# Fitting an antibody to a Penicillium NmrA-like protein

A helix-borne phenylalanine, with other aromatic rings and a lysine for neighbours, marks the site on our target, an NmrA-like domain-containing protein from Penicillium. The binder is an antibody Fv.

Target sequence: MGLADFMKGGEHEAAASEIMNMDISTELSAPLVAKHLVYQAAGGYDKVCEARGKPESIEKAQEMMSLFWTAFLAKFIENGVKIDNEAEVKSEAERLSKQVLIDSGEYQS

Starting design: VH: EVQLQQSGPELVKPGASVKMSCKASGYTFTRFAMHWVKQKPGQGLEWIGYIILDDEDTKYNEKFKGKATLTSDKSSSTAYMELSSLTSEDSAVYYCARFFFYEYWGQGTLVTVSA VL: DIVMTQSPATLSVTPGDRVSLSCRASQSEYGFTHWYRQKSHESPRLLIKYWWQLDSGIPSRFSGSGSGSDFTLSINSVEPEDVGVYYCQNDENGILTFGSGTKLEIK

Modelled complex:
Amino acid sequence: MGLADFMKGGEHEAAASEIMNMDISTELSAPLVAKHLVYQAAGGYDKVCEARGKPESIEKAQEMMSLFWTAFLAKFIENGVKIDNEAEVKSEAERLSKQVLIDSGEYQS
Amino acid sequence: EVQLQQSGPELVKPGASVKMSCKASGYTFTRFAMHWVKQKPGQGLEWIGYIILDDEDTKYNEKFKGKATLTSDKSSSTAYMELSSLTSEDSAVYYCARFFFYEYWGQGTLVTVSA
Amino acid sequence: DIVMTQSPATLSVTPGDRVSLSCRASQSEYGFTHWYRQKSHESPRLLIKYWWQLDSGIPSRFSGSGSGSDFTLSINSVEPEDVGVYYCQNDENGILTFGSGTKLEIK
Repeated sequence: MGLADFMKGGEHEAAASEIMNMDISTELSAPLVAKHLVYQAAGGYDKVCEARGKPESIEKAQEMMSLFWTAFLAKFIENGVKIDNEAEVKSEAERLSKQVLIDSGEYQS
Repeated sequence: EVQLQQSGPELVKPGASVKMSCKASGYTFTRFAMHWVKQKPGQGLEWIGYIILDDEDTKYNEKFKGKATLTSDKSSSTAYMELSSLTSEDSAVYYCARFFFYEYWGQGTLVTVSA
Repeated sequence: DIVMTQSPATLSVTPGDRVSLSCRASQSEYGFTHWYRQKSHESPRLLIKYWWQLDSGIPSRFSGSGSGSDFTLSINSVEPEDVGVYYCQNDENGILTFGSGTKLEIK
């Protein structure tokens, strides 16, 4: 069972659905965007882990997650998504990535 | 349902210019990048560039700088591409496409450059 | 700039065969590589985004995998409607590069 499966039915998946139903000109809150980004990043994380195994440490797993959610955030910006605080998106995505890695049992705190 | 409706085929002479359109319908979201892709008969796909419909921010493939010009009309949800100084190398089908969130492609505009 | 190398150029198969199509990016690790199928006289159709995520409405016989700069599209049992040209496409900072394509045809 991967990280993305752990997150199904939870607040991160709900955030993704909420964003997809909004007028994209609507200014999105940083917590909402961050939850969406972490959910998408979990999919990429799982696929890399299938190919290469789990990262040695939570720090390396967080780095992997950040490669994905940073790239997805860039796609939001390229498409003109309005975000109330872009710096907060990054700090929230870092926090949420660590939280889901711990809560899923992938790593110990 | 989102649809990308492209303008009809063009038969043009070498050295002329042509401007084609891509109208988005069924769209409830106000901003997106509209991409343009070239496909010569029997050949592969070649990315031309994109335009952000709302503010006309653009990015071009270096190969098409000076050849293609992308513009838009936000009020009609229409993107435009103009090709200048046409040669036989410009004979192709040109697609518009939207890749953000869900992906949609127009049906293509055939441009034939003939003396 | 990135070069996307696809192989083979043409693949002739029998319905029911398992096939794999290869795409290699000249650089880029964990890049956003997508797969498209274009049937004759149609616009391209997205099959797989981000090398792993099957697009909505695409049959489960299609799958994608990747490691580093090497990406694979697999069809575990080819059906006659799968005939077409398959393109990989890399997205790096909004710059898109298509591969040369693999033509899948039925013997």

That phenylalanine is target F72, initially met by light F32, Y50 and W52. Numbering runs sequentially along each chain, not by an antibody scheme. However plausible, the structures and outcomes here are computed, not measured. Each round compares a variant with the parent, the best design so far.

## Round 1: Heavy CDR3

Would heavy F100G with F101L help or hurt the interaction? Hurt, and badly, the prediction says.

Heavy F100 lies against target I24, K75, F76, N79 and V81, while heavy F101 covers target I19, M20 and F76. The variant finds no reliable pose. Glycine probably leaves a hole in this largely greasy patch, though the swaps are not tested separately.

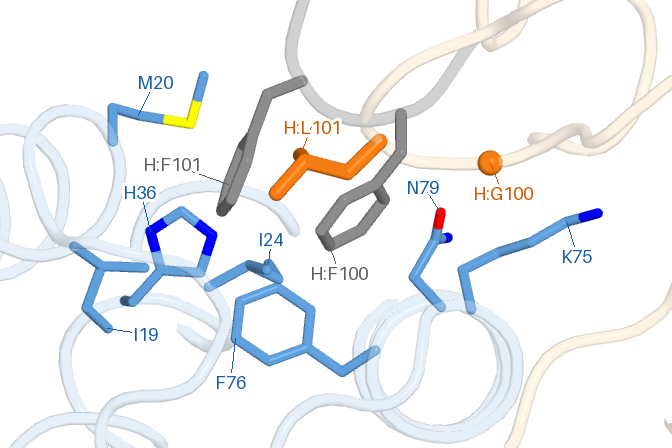
Heavy F100G and F101L near target M20, I24 and F76, with old side chains gray, new ones orange and target residues blue. The close-ups each come from a single predicted structure, whose polar contacts are dashed; the text counts only contacts that most of the models share.

## Round 2: Light-chain aromatics

Should light Y30G with W52F count as a gain of binding? No, predicted binding falls sharply.

Light Y30 hydrogen-bonds to target R52, and light W52 spreads over target G43, G44, K47, F68 and F72. Glycines leave a helix surface open to a broad ring, which phenylalanine may cover poorly. The variant cannot be placed with confidence.

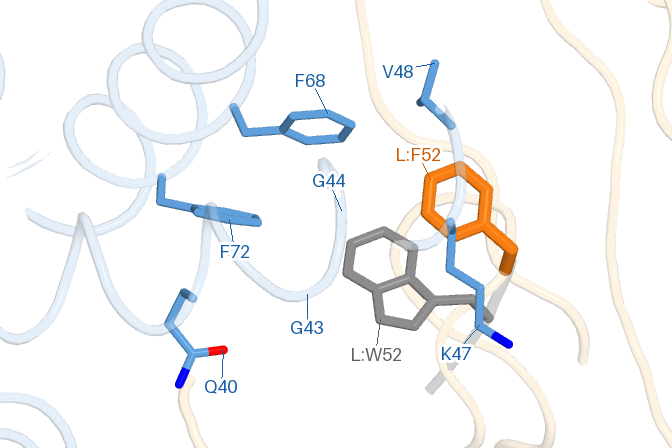
Light W52F beside target G43, G44 and F72.

## Round 3: A charge and a ring

Does the light E29V, W52F variant hold on as well as the parent? No, its computed grip is far weaker.

Valine cannot make light E29's salt bridge to target R52, and no dependable pose emerges. W52F is shared with the previous round, making it a suspect without isolating it.

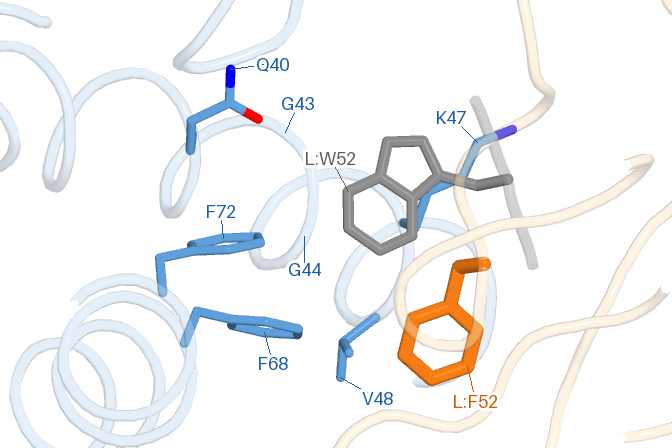
Light W52F with target K47, F68 and F72.

## Round 4: Heavy-chain phenylalanines

Is heavy F32Y with F101L worth synthesizing for tighter binding? Likely yes: predicted binding improves, and this becomes the parent.

Heavy F32 only grazed target N79, whereas Y32 rests on target I24. Heavy L101 gives up target F76 but keeps I19 and M20, aliphatic partners that suit leucine. Elsewhere, heavy I52 reaches target G80, and heavy D55 forms a salt bridge with target K82. With leucine tolerated here, F100G looks the likelier culprit in round 1.

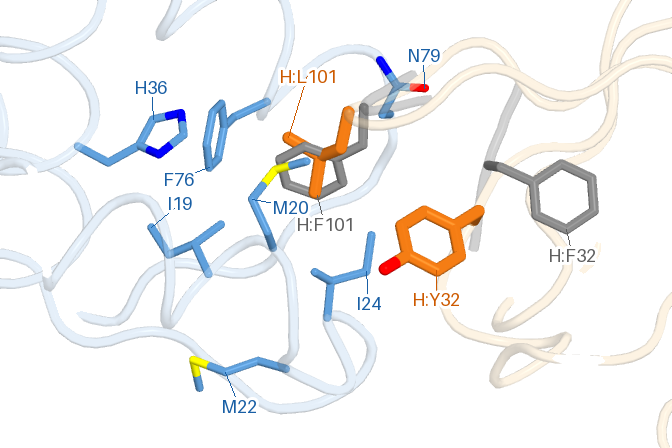
Heavy F32Y and F101L near target I19, M20 and I24.

## Round 5: Light CDR1

Does light Y30G with F32Y give the target a stronger partner? No, a much weaker one is predicted.

In this parent, light Y30 leans on target L67, and light F32 on target A71, F72 and K75. The variant has no trustworthy pose, perhaps because glycine removes packing or the added hydroxyl crowds the helix.

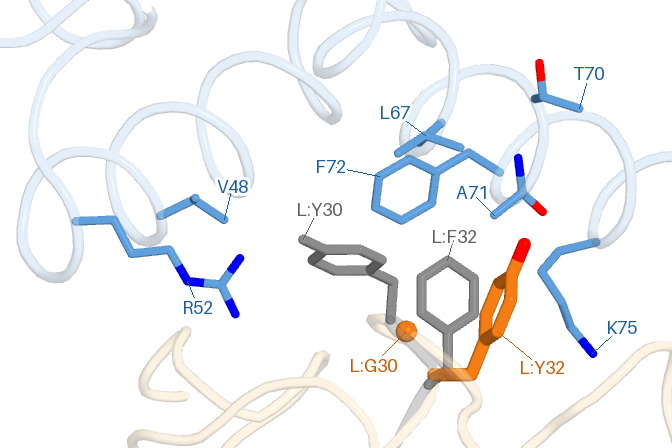
Light Y30G and F32Y, laid onto the parent's pose, near target L67, A71 and F72.

## Round 6: Light CDR2 and CDR3

Would light Y50M with N93Q help or hurt? Hurt: modelled binding drops steeply.

Light M50 still touches target F72, while light Q93 loses a faint contact with target E78. Beyond the swaps, light W52 leaves target F68 and F72, and heavy L101 leaves target M20. The rigid tyrosine may brace the interface better than flexible methionine.

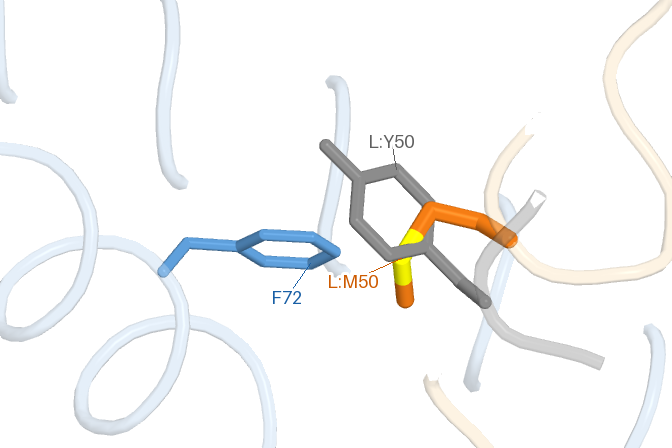
Light Y50M beside target F72.

## Round 7: Heavy CDR2

Is heavy Y50F with D55Y a gain-of-binding variant? No, predicted binding is about level, so the parent stays.

Either ring at heavy 50 merely brushes target E78. Heavy Y55 gives up the salt bridge to target K82 and finds no lasting replacement. That bridge may be dispensable, or offset by shifts such as heavy F100 gaining target K75.

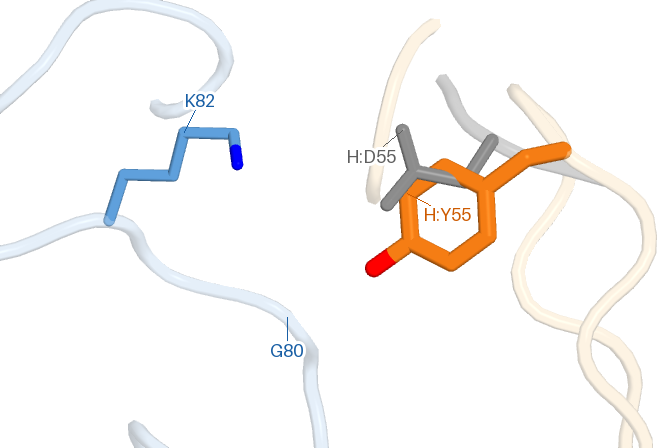
Heavy D55Y near target G80 and K82.

## Round 8: An aspartate and a glycine

With heavy D55W and light G31V, does the antibody hold on as well as before? Yes, and better in the prediction, so both swaps carry forward.

Heavy W55 trades the target K82 salt bridge for packing on target G80, whose backbone gains a hydrogen bond from heavy R31. Light G31 had no steady partner, but valine meets target F68, A71 and F72, plausibly filling a hydrophobic gap. Either swap could drive the gain.

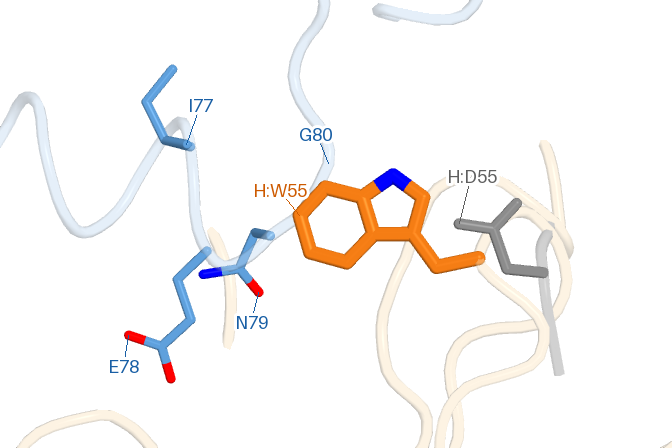
Heavy D55W near target N79 and G80, with the old binder laid onto the new pose.

## Round 9: Back to heavy CDR3

Is heavy F100Y with L101F worth making for tighter binding? No, it is expected to bind far worse.

No convincing pose emerges. Heavy F100's largely nonpolar niche, including target I24, F76 and V81, may reject a hydroxyl. L101F restores the starting residue beside target I19 and M20, although it could fit less well in this parent.

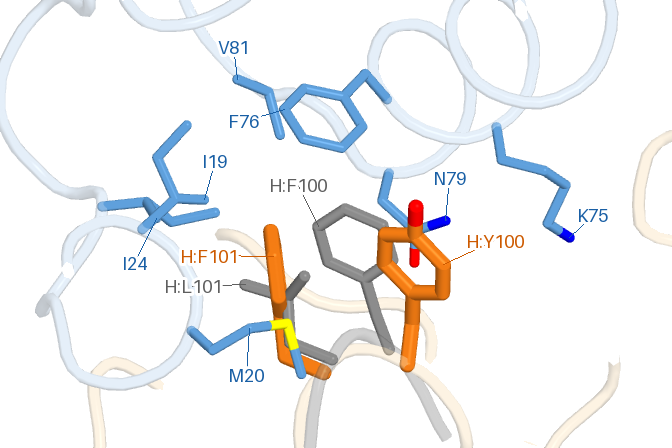
Heavy F100Y and L101F among target I19, M20, F76 and V81.

## Round 10: Heavy CDR1 and light CDR3

Do heavy Y32F and light G94Q make a stronger partner? No, a roughly equivalent one by prediction, and neither is kept.

Heavy F32 still meets target I24, so that contact needs no hydroxyl. Light Q94 packs against target E78 in place of glycine's backbone hydrogen bond. Hydrogen bonds elsewhere may balance out: light D91 gains one to target K75, while heavy Y102 loses one to target N21.

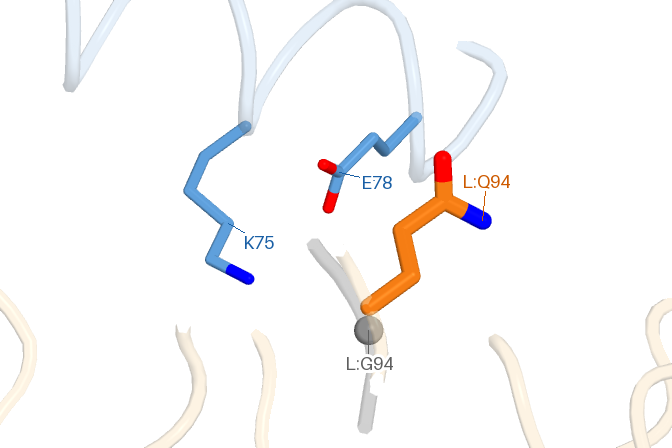
Light G94Q beside target K75 and E78.

## Round 11: A ring on each chain

Would heavy Y102K with light F32H help or hurt? Help, the prediction says, and this is the new parent.

Heavy K102 preserves tyrosine's packing on target M20 and hydrogen bond to N21, as suits a greasy stem with a polar tip. Light H32 keeps target A71, F72 and K75 and adds a hydrogen bond to A71's backbone. That bond is an appealing explanation, but the swaps arrive together.

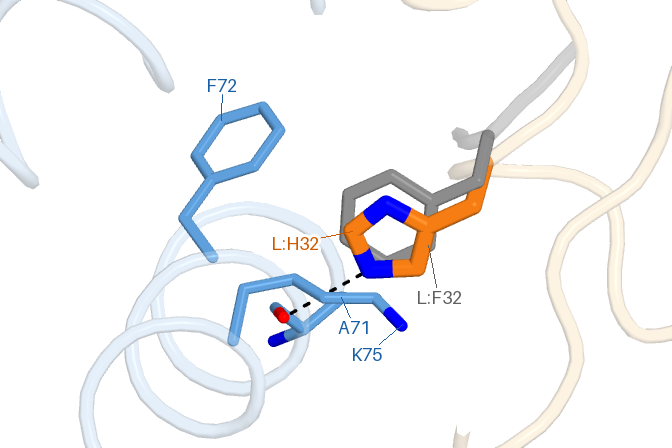
Light F32H against target A71, F72 and K75.

## Round 12: Neighbouring tryptophans

Should light W51F with W52F be considered a gain? No, it brings a large predicted loss of binding.

Light W51 covers target K47, V48 and F68, and light W52 covers target G43, G44 and K47. Smaller rings may not span this surface. Like the earlier W52F variants, this one has no reliable placement.

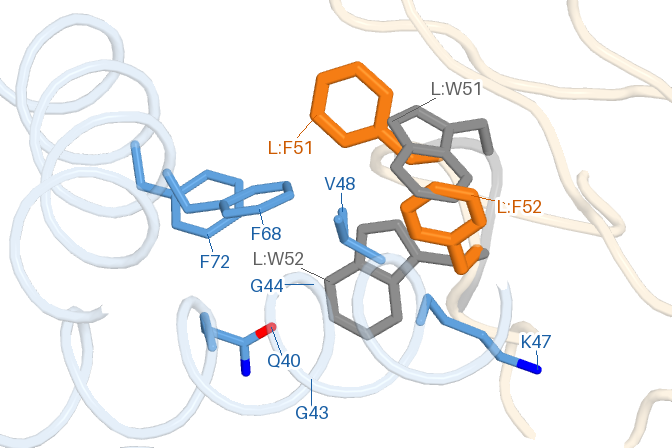
Light W51F and W52F, laid onto the parent's pose, near target G44, K47 and F68.

## Round 13: Both CDR1 loops

Does the heavy T28S, light H32V variant keep the parent's grip? No, its modelled hold is much weaker.

Heavy S28 loses threonine's hydrogen bond to target D23 and packing on S25. Light V32 keeps none of histidine's contacts, and light V31 slips off target F68 and A71. The smaller side chains may leave both loops poorly supported.

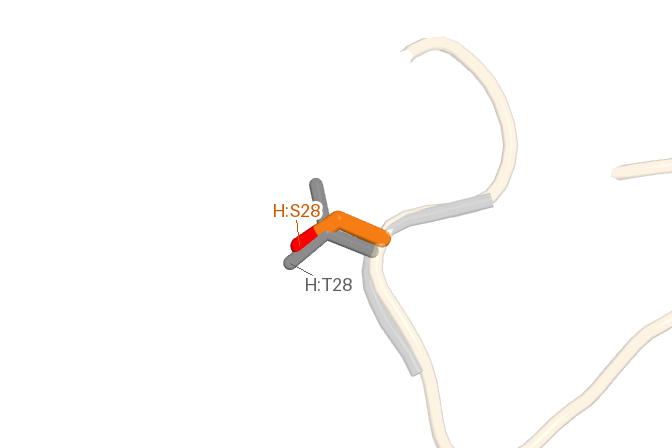
Heavy T28S, with the old binder laid onto the new pose and no target residue close enough to draw.

## Round 14: Around target I24

Is heavy Y32L with F100W worth synthesizing? No, it is predicted to bind worse.

Heavy L32 keeps target I24 and adds N79, while heavy W100 retains phenylalanine's partners and adds target I24. Heavy K102 loses its hydrogen bond to target N21, but otherwise the contacts do little to explain the decline.

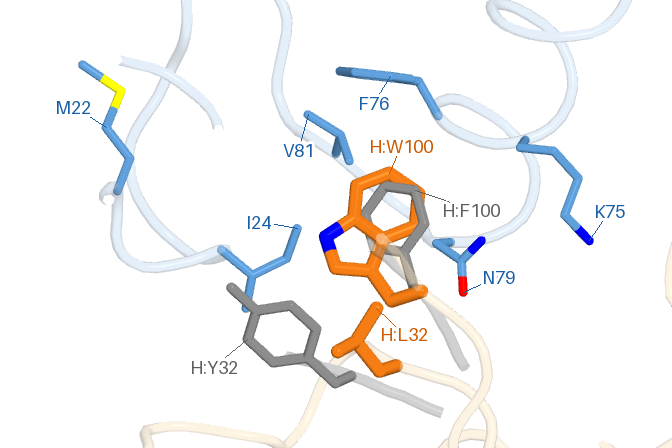
Heavy Y32L and F100W near target I24, F76 and N79.

## Round 15: Light CDR1 and CDR2

Does light H32Y with W51F offer the target a stronger partner? No, a weaker one, as computed.

Light Y32 touches only target A71, losing the backbone hydrogen bond along with F72 and K75. Light F51 keeps target K47 and F68 but no longer reaches V48. Both losses could contribute.

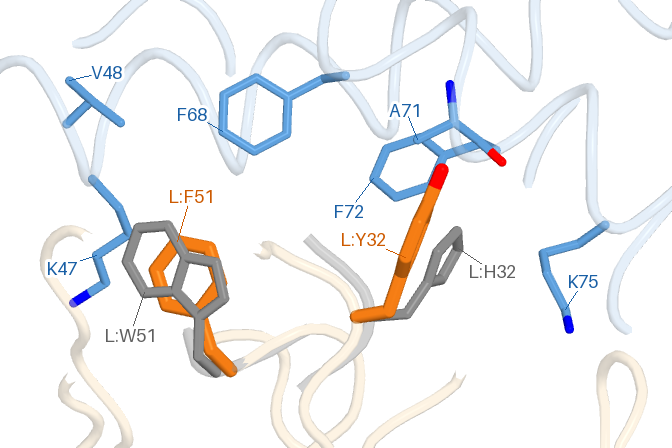
Light H32Y and W51F near target V48, F68 and A71.

## Round 16: Around target N79

Would heavy I52S with light G94L help or hurt? Neither, really: predicted binding is about the same, and the parent stays.

Heavy S52 lets go of target N79. Light L94 packs against target E78 and N79, replacing glycine's backbone hydrogen bond to E78. Packing gained on one chain may offset that lost on the other.

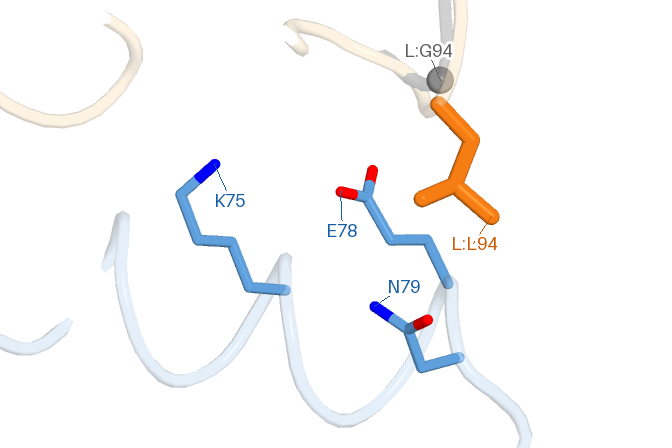
Light G94L beside target E78 and N79.

## What this target wants

The best design comes from round 11 and carries heavy F32Y, D55W, F101L and Y102K with light G31V and F32H. It is predicted to bind far better than the start, with moderate confidence in its interface.

Final design: VH: EVQLQQSGPELVKPGASVKMSCKASGYTFTRYAMHWVKQKPGQGLEWIGYIILDWEDTKYNEKFKGKATLTSDKSSSTAYMELSSLTSEDSAVYYCARFFLKEYWGQGTLVTVSA VL: DIVMTQSPATLSVTPGDRVSLSCRASQSEYVHTHWYRQKSHESPRLLIKYWWQLDSGIPSRFSGSGSGSDFTLSINSVEPEDVGVYYCQNDENGILTFGSGTKLEIK

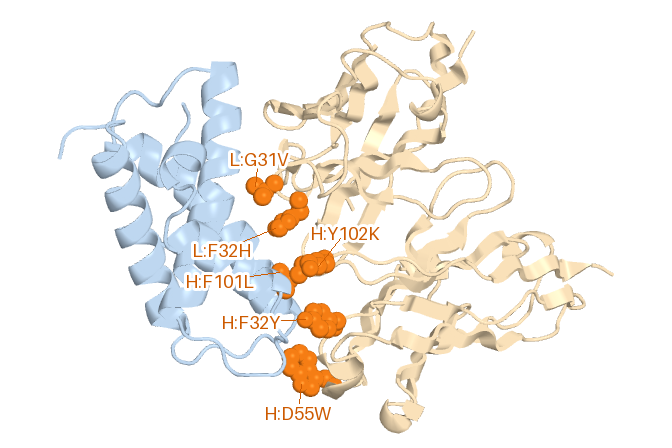
The final complex, with the target pale blue, the binder pale orange and side chains changed from the start as orange spheres.

Along target F68, A71 and F72, the predictions favor a compact hydrophobe at light 31, a small hydrogen-bonding ring at light 32 and tyrosine at light 50. They favor broad tryptophans at light 51 and 52, around target K47.

On the heavy chain, they favor phenylalanine at 100 against target F76 and V81, leucine at 101 against target I19 and M20, and a long, polar-tipped side chain at 102. An aromatic at heavy 32, tryptophan at heavy 55 and threonine at heavy 28 complete the modelled interface.

Heavy 50 and 52 and light 94 appear more forgiving. The predictions disfavor variants that replace heavy F100, shrink the light tryptophans, strip light Y30 to glycine, or put tyrosine or valine at light 32. Since every round pairs its swaps, each single-position preference remains an inference.